Engineer: The surface to be covered is a patch of strands and loops on NAD kinase from Syntrophomonas wolfei, where charged and polar side chains mix with hydrophobic ones.

The target is: MKIILVNNRFKENTEKKAQEIAGQLSALNVEVIIDNGLDEPYAGTVDFIMVLGGDGTMLRAARRYGQRAIPVLGVNMGTVGFLSNIEINELAEYLPLILREEYSLEARMMLEVAVFQQQSLLTRVFCLNELLLRSNSPRMLSFALEISGQKLEPYRGDGLIVSTTTGSTAYSLSAGGPIADPQLDAFIVTPVASHIINKRPLVVSPEREISLHLLEEREAIIGIDGQIKMDFGAENRVLIKRAPHPLLMVNLKAKPFFTSIDRSLQRQ

The starting antibody Fv is: VH: QVQLVESGGGVVQPGRSLRLSCTASGFTFSNYGVHWVRQAPGKGLEWVAAISYEGSNKYYAESVKGRFTISRDNSKNILFLQMDSLRLEDTAVYYCAKDTLWFGRSSYGMDVWGQGTLVTFSS VL: DIQMTQSPSSVSASVGDRVTITCRASQGISSWLAWYQQKPGKAPKLLIYAASSLQSGVPSRFSGSGSGSDFTLTISSLQPEDFATYYCQQANSYPLTFGGGTKVEHK

This is the structural model for those sequences.
């Protein structure tokens, strides 16, 4: 059995703990690959991914490994978020179940984001929470949104968020979007500081294609999961679809979403 | 170089059929919606038909609906207009044109046009 | 169908003149309007899309304005190559429709 341990190298406690867990797994004849963010994603076959840390570390793991259909377990290291399933002090209790593959999986929709310059594909990325289009200057953006061939009235404002249901509790929420049940597959389209009064958040079928482009030359940025930034201008377009594979989140311990919302949001 | 070239125009008899072709080069044809637009001698522009980038949506002017059929072969970069039950009022230069926005299923404006192919009738 | 009424039908003008052409839609089309230039024997050339977005390679003396149902194309200082026929076209909904055209000709 081969496992990837994903941690955040900038948090001293998580690096030390990752080494301890790797030692315990090696004693059980489990091969361990540590991904602390320094190297390219491991390209070989693995059976399981264990994420040690908060939601930010899970987002990186999802972007690196989410399309590979590998079970991903979130292990909380002290700060409660939306994406962890068990606490670090419970790992020894659940480790036999992990090794015997006795757990359930919860599918979480991801976005496929393709960014173009004119007719050329610049990059394709996958994300768990959201794509953000925003102005990179004091001036507002004027931009077009098309949903499966339907042109909406042009947008004017600071930008737009296209989020998964998992991402509904992230930047989309701060911009006025709804909290969504992460078991639903949907896009949530949330305007950022819109100057068009009738531009409300939209909940959109995951079967739709979403495209964005600027209607005027302006300096803009595309943000991915709040962790990746790309310049975006009038010669660029972005196409957003549901990713081919969902993130497969391991469920070892019941974690009721609705009763935990207030605790998780307050700890931010 | 981005280019559209029409062919298949000519002199026909009323009530007959004709198929126009438009060959695209210099761009990724399958990313764009494409249109047929016609212009009768000495007259203005008249939009005729459009087809979405993937070929699943087709639209027609009322004057040609039921008589003309638009289609595309994305593997060969060719747009077609099958014109059946031709009438004298169909006399025009026929242009093919690509839409400016890729992956759009609606129109934003037609940024590249062919030189046109003339359809006329024998008396 | 959305009817596009273009005025005037012709304009006599001199090099250096400011030329204004108007286009009215029979119902609201938001900002989904395009302007084209056509010279005799040539295919049309896109000037402006989305009411005010200047197509690449088009001189800045051309500008478009308007939204809803009333739109304007302006040539700020007419040049010799600008003598042509101009068409508006709504791109809001199918079937697409053109205005009747405005011929700009040498005085």
């Amino acid at each position: 059995m081969k496992i990837i341990l994903v941690n955040n190298r900038f948090k001293e406690n998580t690096e030390k703990k990752a080494q301890e867990i790797a030692g315990q797994l090696s004693a059980l004849n489990v091969e361990v690959i540590i991904d602390n963010g320094l190297d390219e994603p491991y390209a070989g076959t693995v059976d399981f991914i264990m994420v040690l840390g908060g939601d930010g570390t899970m987002l990186r793991a999802a972007r690196r490994y989410g399309q590979r259909a590998i079970p991903v377990l979130g292990v909380n290291m002290g700060t409660v978020g939306f994406l962890s399933n068990i606490e670090i002090n419970e790992l020894a209790e659940y480790l036999p179940l992990i090794l015997r593959e006795e757990y359930s999986l919860e599918a979480r929709m991801m976005l496929e984001v393709a960014v173009f310059q004119q007719q050329s594909l610049l990059t394709r990325v996958f994300c768990l929470n959201e794509l953000l289009l925003r102005s990179n200057s004091p001036r507002m953006l004027s931009f077009a949104l098309e949903i499966s061939g339907q042109k909406l009235e042009p947008y004017r404002g600071d930008g737009l968020i296209v989020s998964t249901t998992t991402g509904s509790t992230a930047y989309s929420l701060s911009a006025g979007g709804p909290i969504a049940d992460p078991q639903l597959d949907a896009f949530i389209v949330t305007p950022v500081a819109s100057h068009i009064i009738n531009k409300r958040p939209l909940v959109v079928s995951p079967e739709r294609e979403i495209s964005l482009h600027l209607l005027e030359e302006r300096e803009a940025i595309i943000g991915i999961d709040g962790q990746i930034k790309m310049d975006f201008g009038a010669e660029n377009r972005v196409l957003i679809k549901r990713a081919p594979h969902p993130l497969l989140m391991v469920n070892l311990k019941a974690k009721p979403f609705f009763t935990s919302i207030d605790r998780s949001l307050q700890r931010q | 170089q981005v280019q559209l070239v029409e062919s298949g125009g000519g002199v026909v008899q009323p009530g007959r059929s004709l198929r126009l072709s438009c060959t695209a080069s210099g761009f990724t044809f399958s990313n764009y919606g494409v249109h047929w637009v016609r212009q009768a001698p000495g007259k203005g522009l008249e939009w005729v038909a459009a087809i979405s980038y993937e070929g699943s949506n087709k639209y027609y002017a009322e004057s040609v609906k039921g008589r003309f059929t638009i289609s595309r072969d994305n593997s060969k970069n060719i747009l077609f207009l099958q014109m059946d039950s031709l009438r004298l009022e169909d006399t025009a230069v026929y242009y093919c044109a690509k839409d400016t926005l890729w992956f759009g299923r609606s129109s934003y404006g037609m940024d590249v046009w062919g030189q046109g192919t003339l359809v006329t009738f024998s008396s | 169908d959305i009817q596009m009424t273009q005025s005037p039908s012709s304009v006599s003008a001199s090099v250096g003149d400011r030329v204004t052409i108007t286009c009215r839609a029979s119902q609201g089309i938001s900002s989904w309007l395009a302007w084209y230039q056509q010279k005799p024997g040539k295919a049309p050339k896109l000037l402006i899309y989305a009411a005010s977005s200047l197509q690449s390679g088009v001189p800045s003396r051309f500008s478009g304005s308007g939204s809803g149902s009333d739109f304007t194309l302006t040539i700020s200082s007419l040049q010799p190559e600008d003598f042509a026929t101009y068409y508006c076209q709504q791109a809001n909904s199918y079937p697409l429709t053109f205005g009747g055209g405005t011929k700009v000709e040498h005085k």

Analyst: All structures and outcomes here come from computation, with nothing measured. Numbering is sequential along each chain, and binder residues are marked VH or VL. Each round is compared with the reference, the best design so far, initially the starting Fv.

Engineer: The start has no reliable placement, so its contacts are unknown. Do VH T28K, VH T100H and VL S52R render it less effective at binding?

Analyst: No, predicted binding is equally poor. The variant has no reliable placement either, and the start remains the reference.

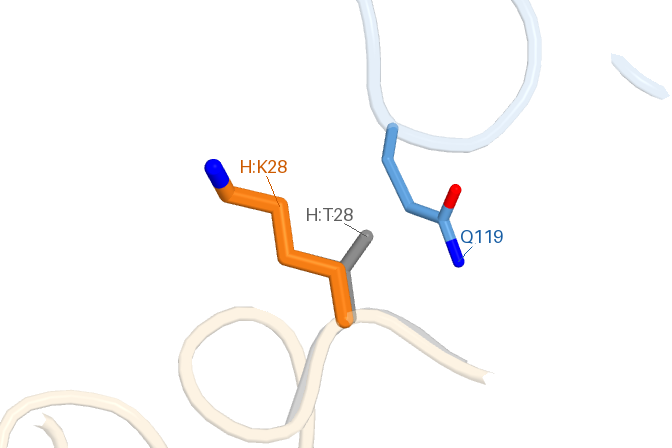
VH T28K is shown with target Q119, the old binder overlaid on the new pose, with the old side chain gray, the new orange and target residues blue. These views use one predicted model apiece and draw its polar contacts as dashes; the text goes by what most predictions agree on, which may be fewer bonds.

Engineer: So if I introduce VH Y32H in CDR-H1, with VH T100H and VL S52R, does binding go down?

Analyst: No, it holds at the same poor predicted level, with no trustworthy contacts to interpret.

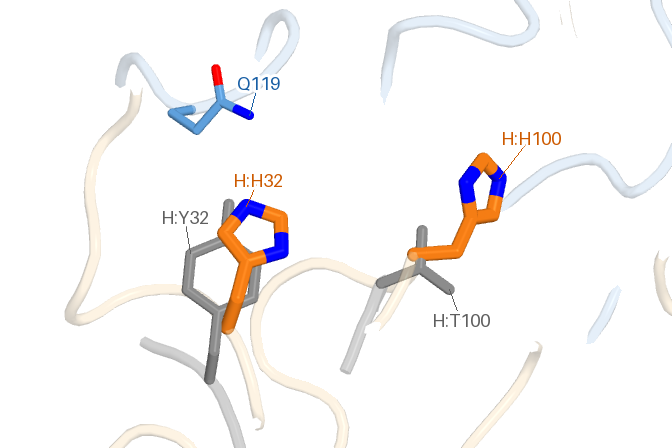
VH Y32H and VH T100H are shown with target Q119.

Engineer: Does lengthening an amide with VH N31Q, alongside VH T100H and VL S52R, disrupt association?

Analyst: No, modelled association is unaffected and stays poor.

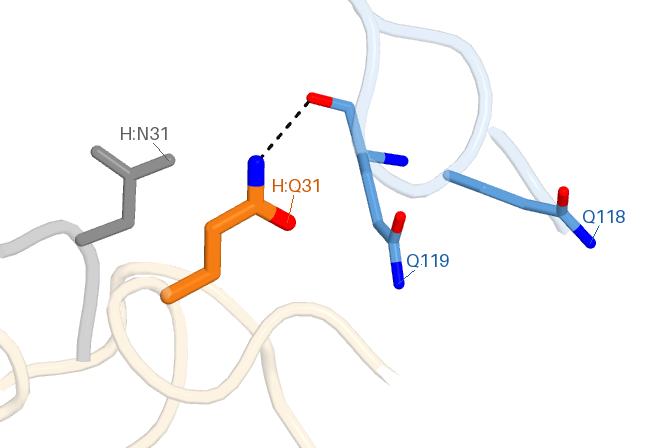
VH N31Q is shown with target Q118 and Q119.

Engineer: Label the variant with VH N31H, VH T100H and VL S52R as gain, loss or neutral.

Analyst: Neutral in the prediction. Histidine, like glutamine, leaves the placement unresolved in this combination.

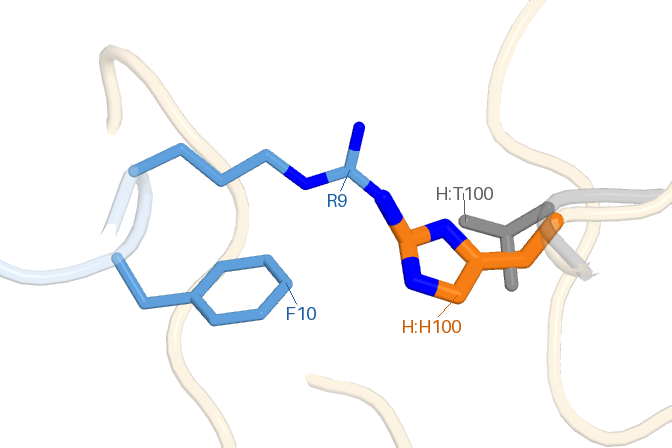
VH T100H is shown with target R9 and F10, the old binder overlaid on the new pose.

Engineer: How does VH R105K, which keeps a positive charge in CDR-H3, stack up when combined with VH T100H and VL S52R?

Analyst: Roughly level with the start on predicted binding, and still without a settled pose. None of these changes is carried forward.

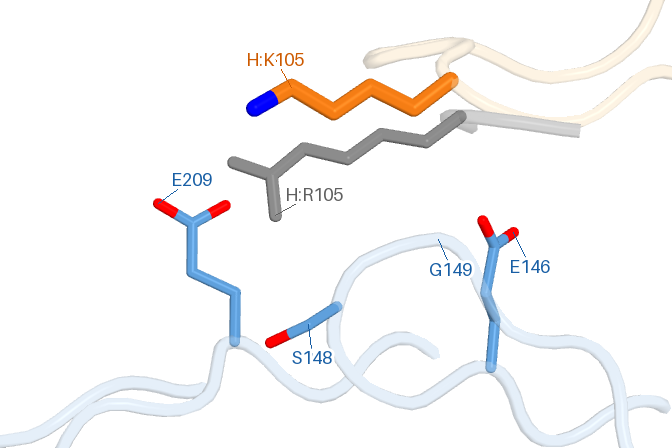
VH R105K is shown with target E146, S148, G149 and E209.

Engineer: Does VH G104S alone, at a CDR-H3 glycine with no known contacts, render the binder less effective?

Analyst: No, it is predicted to be far more effective, and becomes the reference. A defined pose appears, with VH S104 hydrogen bonding to target E146. A hydroxyl suits that carboxylate, and serine also restricts the backbone more than glycine. Either effect may help settle the loop.

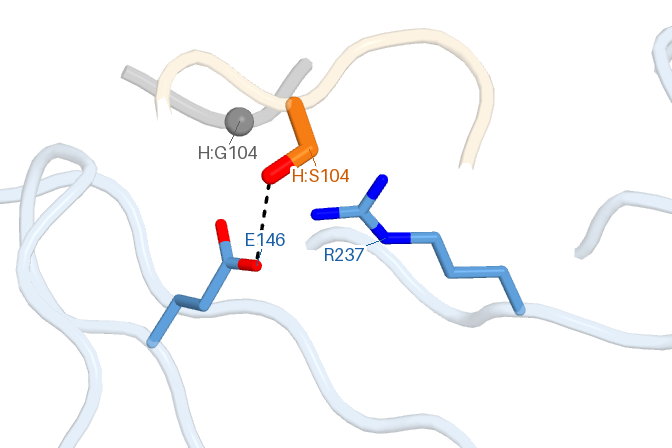
VH G104S is shown with target E146 and R237.

Engineer: Besides that serine's bond, the VH S107 backbone bonds to target K151, while VH T100 has no stable contact. If I introduce VH T100H, VH S104G and VH S107P, does binding go down?

Analyst: Yes, predicted binding drops sharply and the pose becomes uncertain, so the reference stays. Restoring glycine is a likely cause, since every design with it lacks a clear pose. Proline also removes a backbone NH and may distort the loop, but the effects are not separated.

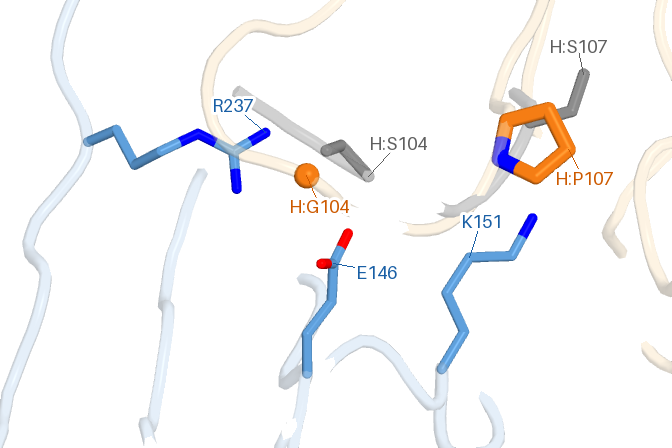
VH S104G and VH S107P are shown with target E146, K151 and R237.

Engineer: VL S52 only grazes target R156. Do VH T100H and VL S52R disrupt association now that VH S104 is present?

Analyst: Yes, modelled association is probably disrupted, and the pair is dropped. The pose shifts, VH H100 finds no lasting partner, and VL R52 sits near target R156. Repulsion between the arginines is plausible, though neither change is isolated.

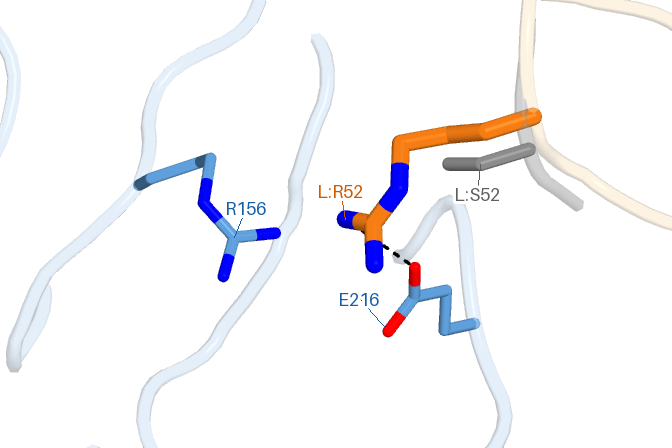
VL S52R is shown with target R156 and E216.

Engineer: VL Y94 in CDR-L3 makes no consistent contact. Is VL Y94F with VH T100H and VL S52R a gain, a loss or neutral?

Analyst: Probably a loss in predicted binding, so the reference stands. Neither VL F94 nor VH H100 engages steadily, the arginines are again close, and VH W102 loses its packing against target Q119. The same repulsion may be at work.

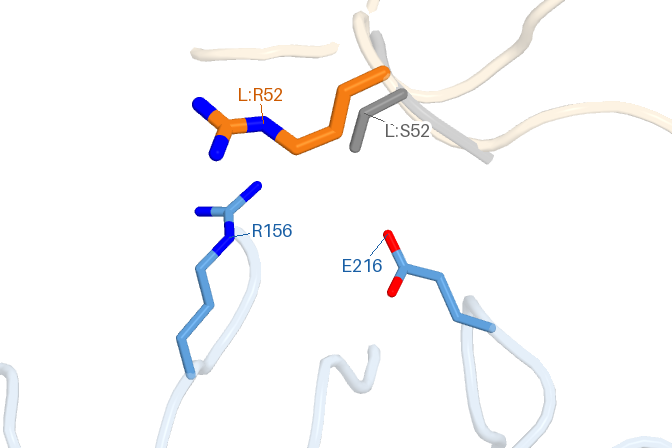
VL S52R is shown in this variant with target R156 and E216.

Engineer: VL S30 rests against target E153, and VL S93 has no regular partner. How do VL S30R and VL S93D stack up against the reference?

Analyst: Ahead on predicted binding, making this the new reference. VL R30 still lies against target E153 and adds a hydrogen bond to the target K151 backbone. VL S31 gains hydrogen bonds to target E153, while VH S106 trades its bond to target K151 for the target G149 backbone. Arginine's reach and charge may suit this loop, but the aspartate could contribute indirectly, despite making no steady contact.

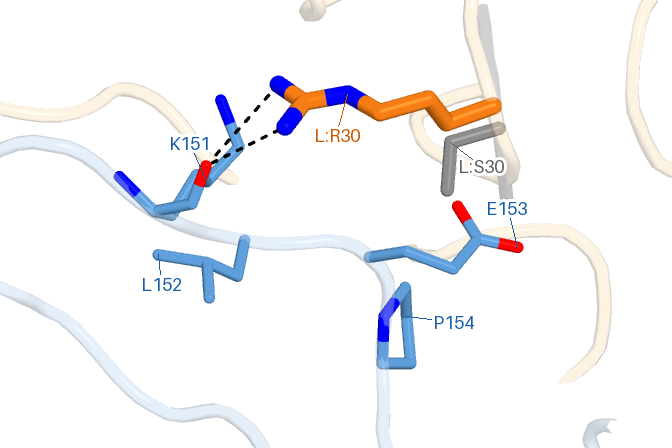
VL S30R is shown with target K151, L152, E153 and P154.

Engineer: VH W102 nestles against target F116, Q118, Q119 and R237, its backbone bonding to that arginine. Does VH W102Y render the binder less effective?

Analyst: Yes, less effective in the prediction, so it is set aside. Tyrosine keeps the backbone bond and adds hydrogen bonds to the backbones of target Q118, E235 and R237, but loses contact with target F116. Elsewhere, VH S106 returns to target K151, and VL W32 and VL Y49 gain packing against target E153 and L215, respectively. The added polar bonds may not repay the lost aromatic contact.

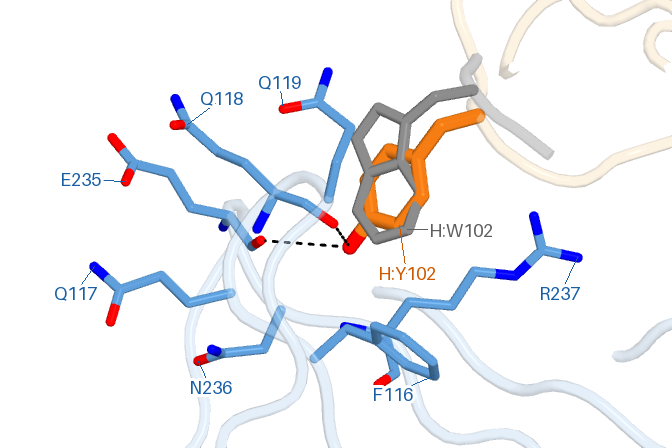
VH W102Y is shown with target F116, Q118, Q119, E235 and R237.

Engineer: VH Y32 hydrogen bonds to target Q119, and VH L101 lies against target H213 and R237. If I introduce VH Y32F and VH L101I, together with VH W102Y and the reversion VL R30S, does binding go down?

Analyst: No, predicted binding goes up slightly, and this becomes the reference. VH F32 packs against target Q119, and VH I101 keeps leucine's partners. VH Y102 now retains target F116 while bonding to the backbones of target E235 and R237. VH F103 gains packing with target L239, VH R105 forms a salt bridge with target E209, and VH S106 bonds to target K151.

Against that, VL S30 lacks the arginine's hydrogen bond, VL S31 loses its bonds to target E153, and VL Y49 loses its bond to the target L215 backbone. A better seated CDR-H3 may explain why tyrosine is tolerated here, but no single change can take the credit.

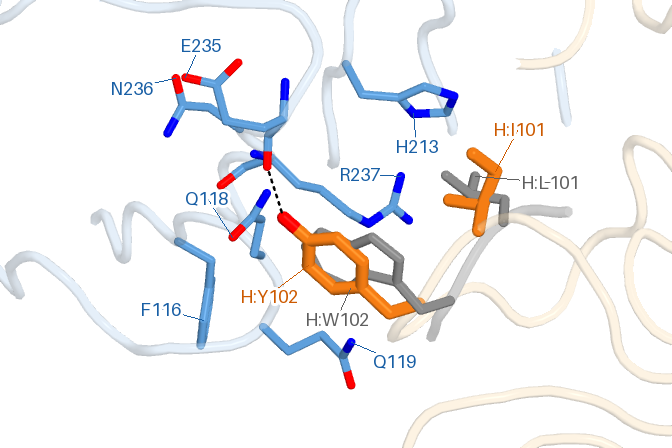
VH W102Y and VH L101I are shown with target F116, Q118, Q119, H213, E235 and R237.

Engineer: VL W32 in CDR-L1 spans target K151, L152, P154 and L215. Does VL W32V disrupt association?

Analyst: Yes, modelled association is severely disrupted, and no reliable pose remains. Valine is probably too small to replace the broad indole across those loop residues. The tryptophan stays.

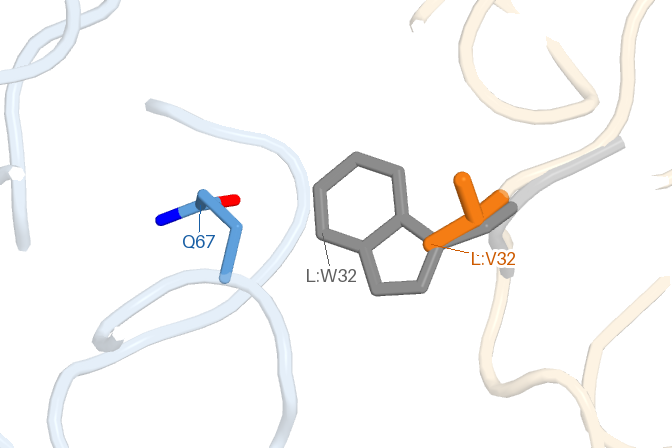
VL W32V is shown with target Q67, the old binder overlaid on the new pose.

Engineer: VL S53 in CDR-L2 hydrogen bonds to the target L215 backbone. Label VL S53A as gain, loss or neutral.

Analyst: Neutral for predicted binding, leaving the reference unchanged. Alanine only brushes target L215. VH S106 also loses its bond to target K151, and VL S30 its packing with target E153. These contacts seem dispensable, perhaps because water can replace them.

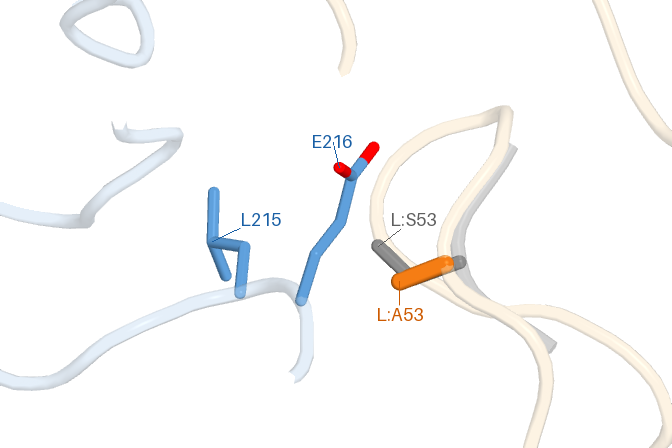
VL S53A is shown with target L215 and E216.

Engineer: Which design is best overall?

Analyst: The one carrying VH Y32F, VH L101I, VH W102Y, VH G104S and VL S93D. It is predicted to bind far better than the start, with moderate confidence in the interface.

Its sequence is: VH: QVQLVESGGGVVQPGRSLRLSCTASGFTFSNFGVHWVRQAPGKGLEWVAAISYEGSNKYYAESVKGRFTISRDNSKNILFLQMDSLRLEDTAVYYCAKDTIYFSRSSYGMDVWGQGTLVTFSS VL: DIQMTQSPSSVSASVGDRVTITCRASQGISSWLAWYQQKPGKAPKLLIYAASSLQSGVPSRFSGSGSGSDFTLTISSLQPEDFATYYCQQANDYPLTFGGGTKVEHK

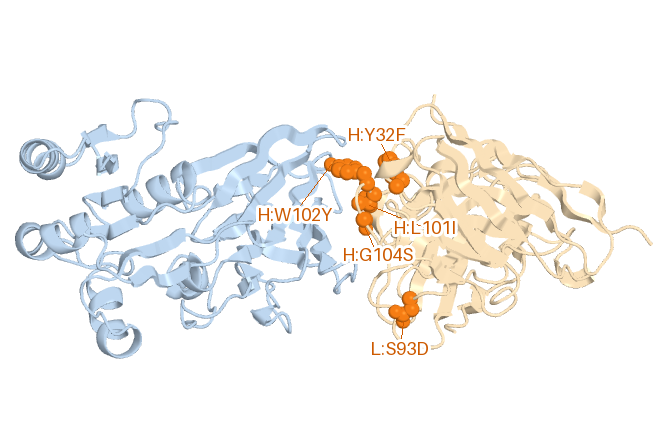
The final complex is shown with the target pale blue, the binder pale orange and side chains that differ from the start as orange spheres.

Engineer: What does this target want from a binder?

Analyst: The predictions most clearly favor a small hydrogen bond donor at VH 104, facing target E146, and a broad aromatic at VL 32, over target K151, L152, P154 and L215.

CDR-H3 carries much of the remaining modelled interface. It places an aliphatic side chain at VH 101 against target H213 and R237, and aromatics at VH 102 and VH 103 against target F116, their backbones bonding to target R237. VH R105 pairs with target E209, and VH Y108 covers target A144, E146, K151 and H213, though neither is tested alone.

The predictions disfavor glycine at VH 104, a small side chain at VL 32 and probably a positive charge at VL 52, near target R156. They accept tyrosine at VH 102 only with accompanying changes, which suggests that keeping the packing against target F116 matters more than adding hydrogen bonds.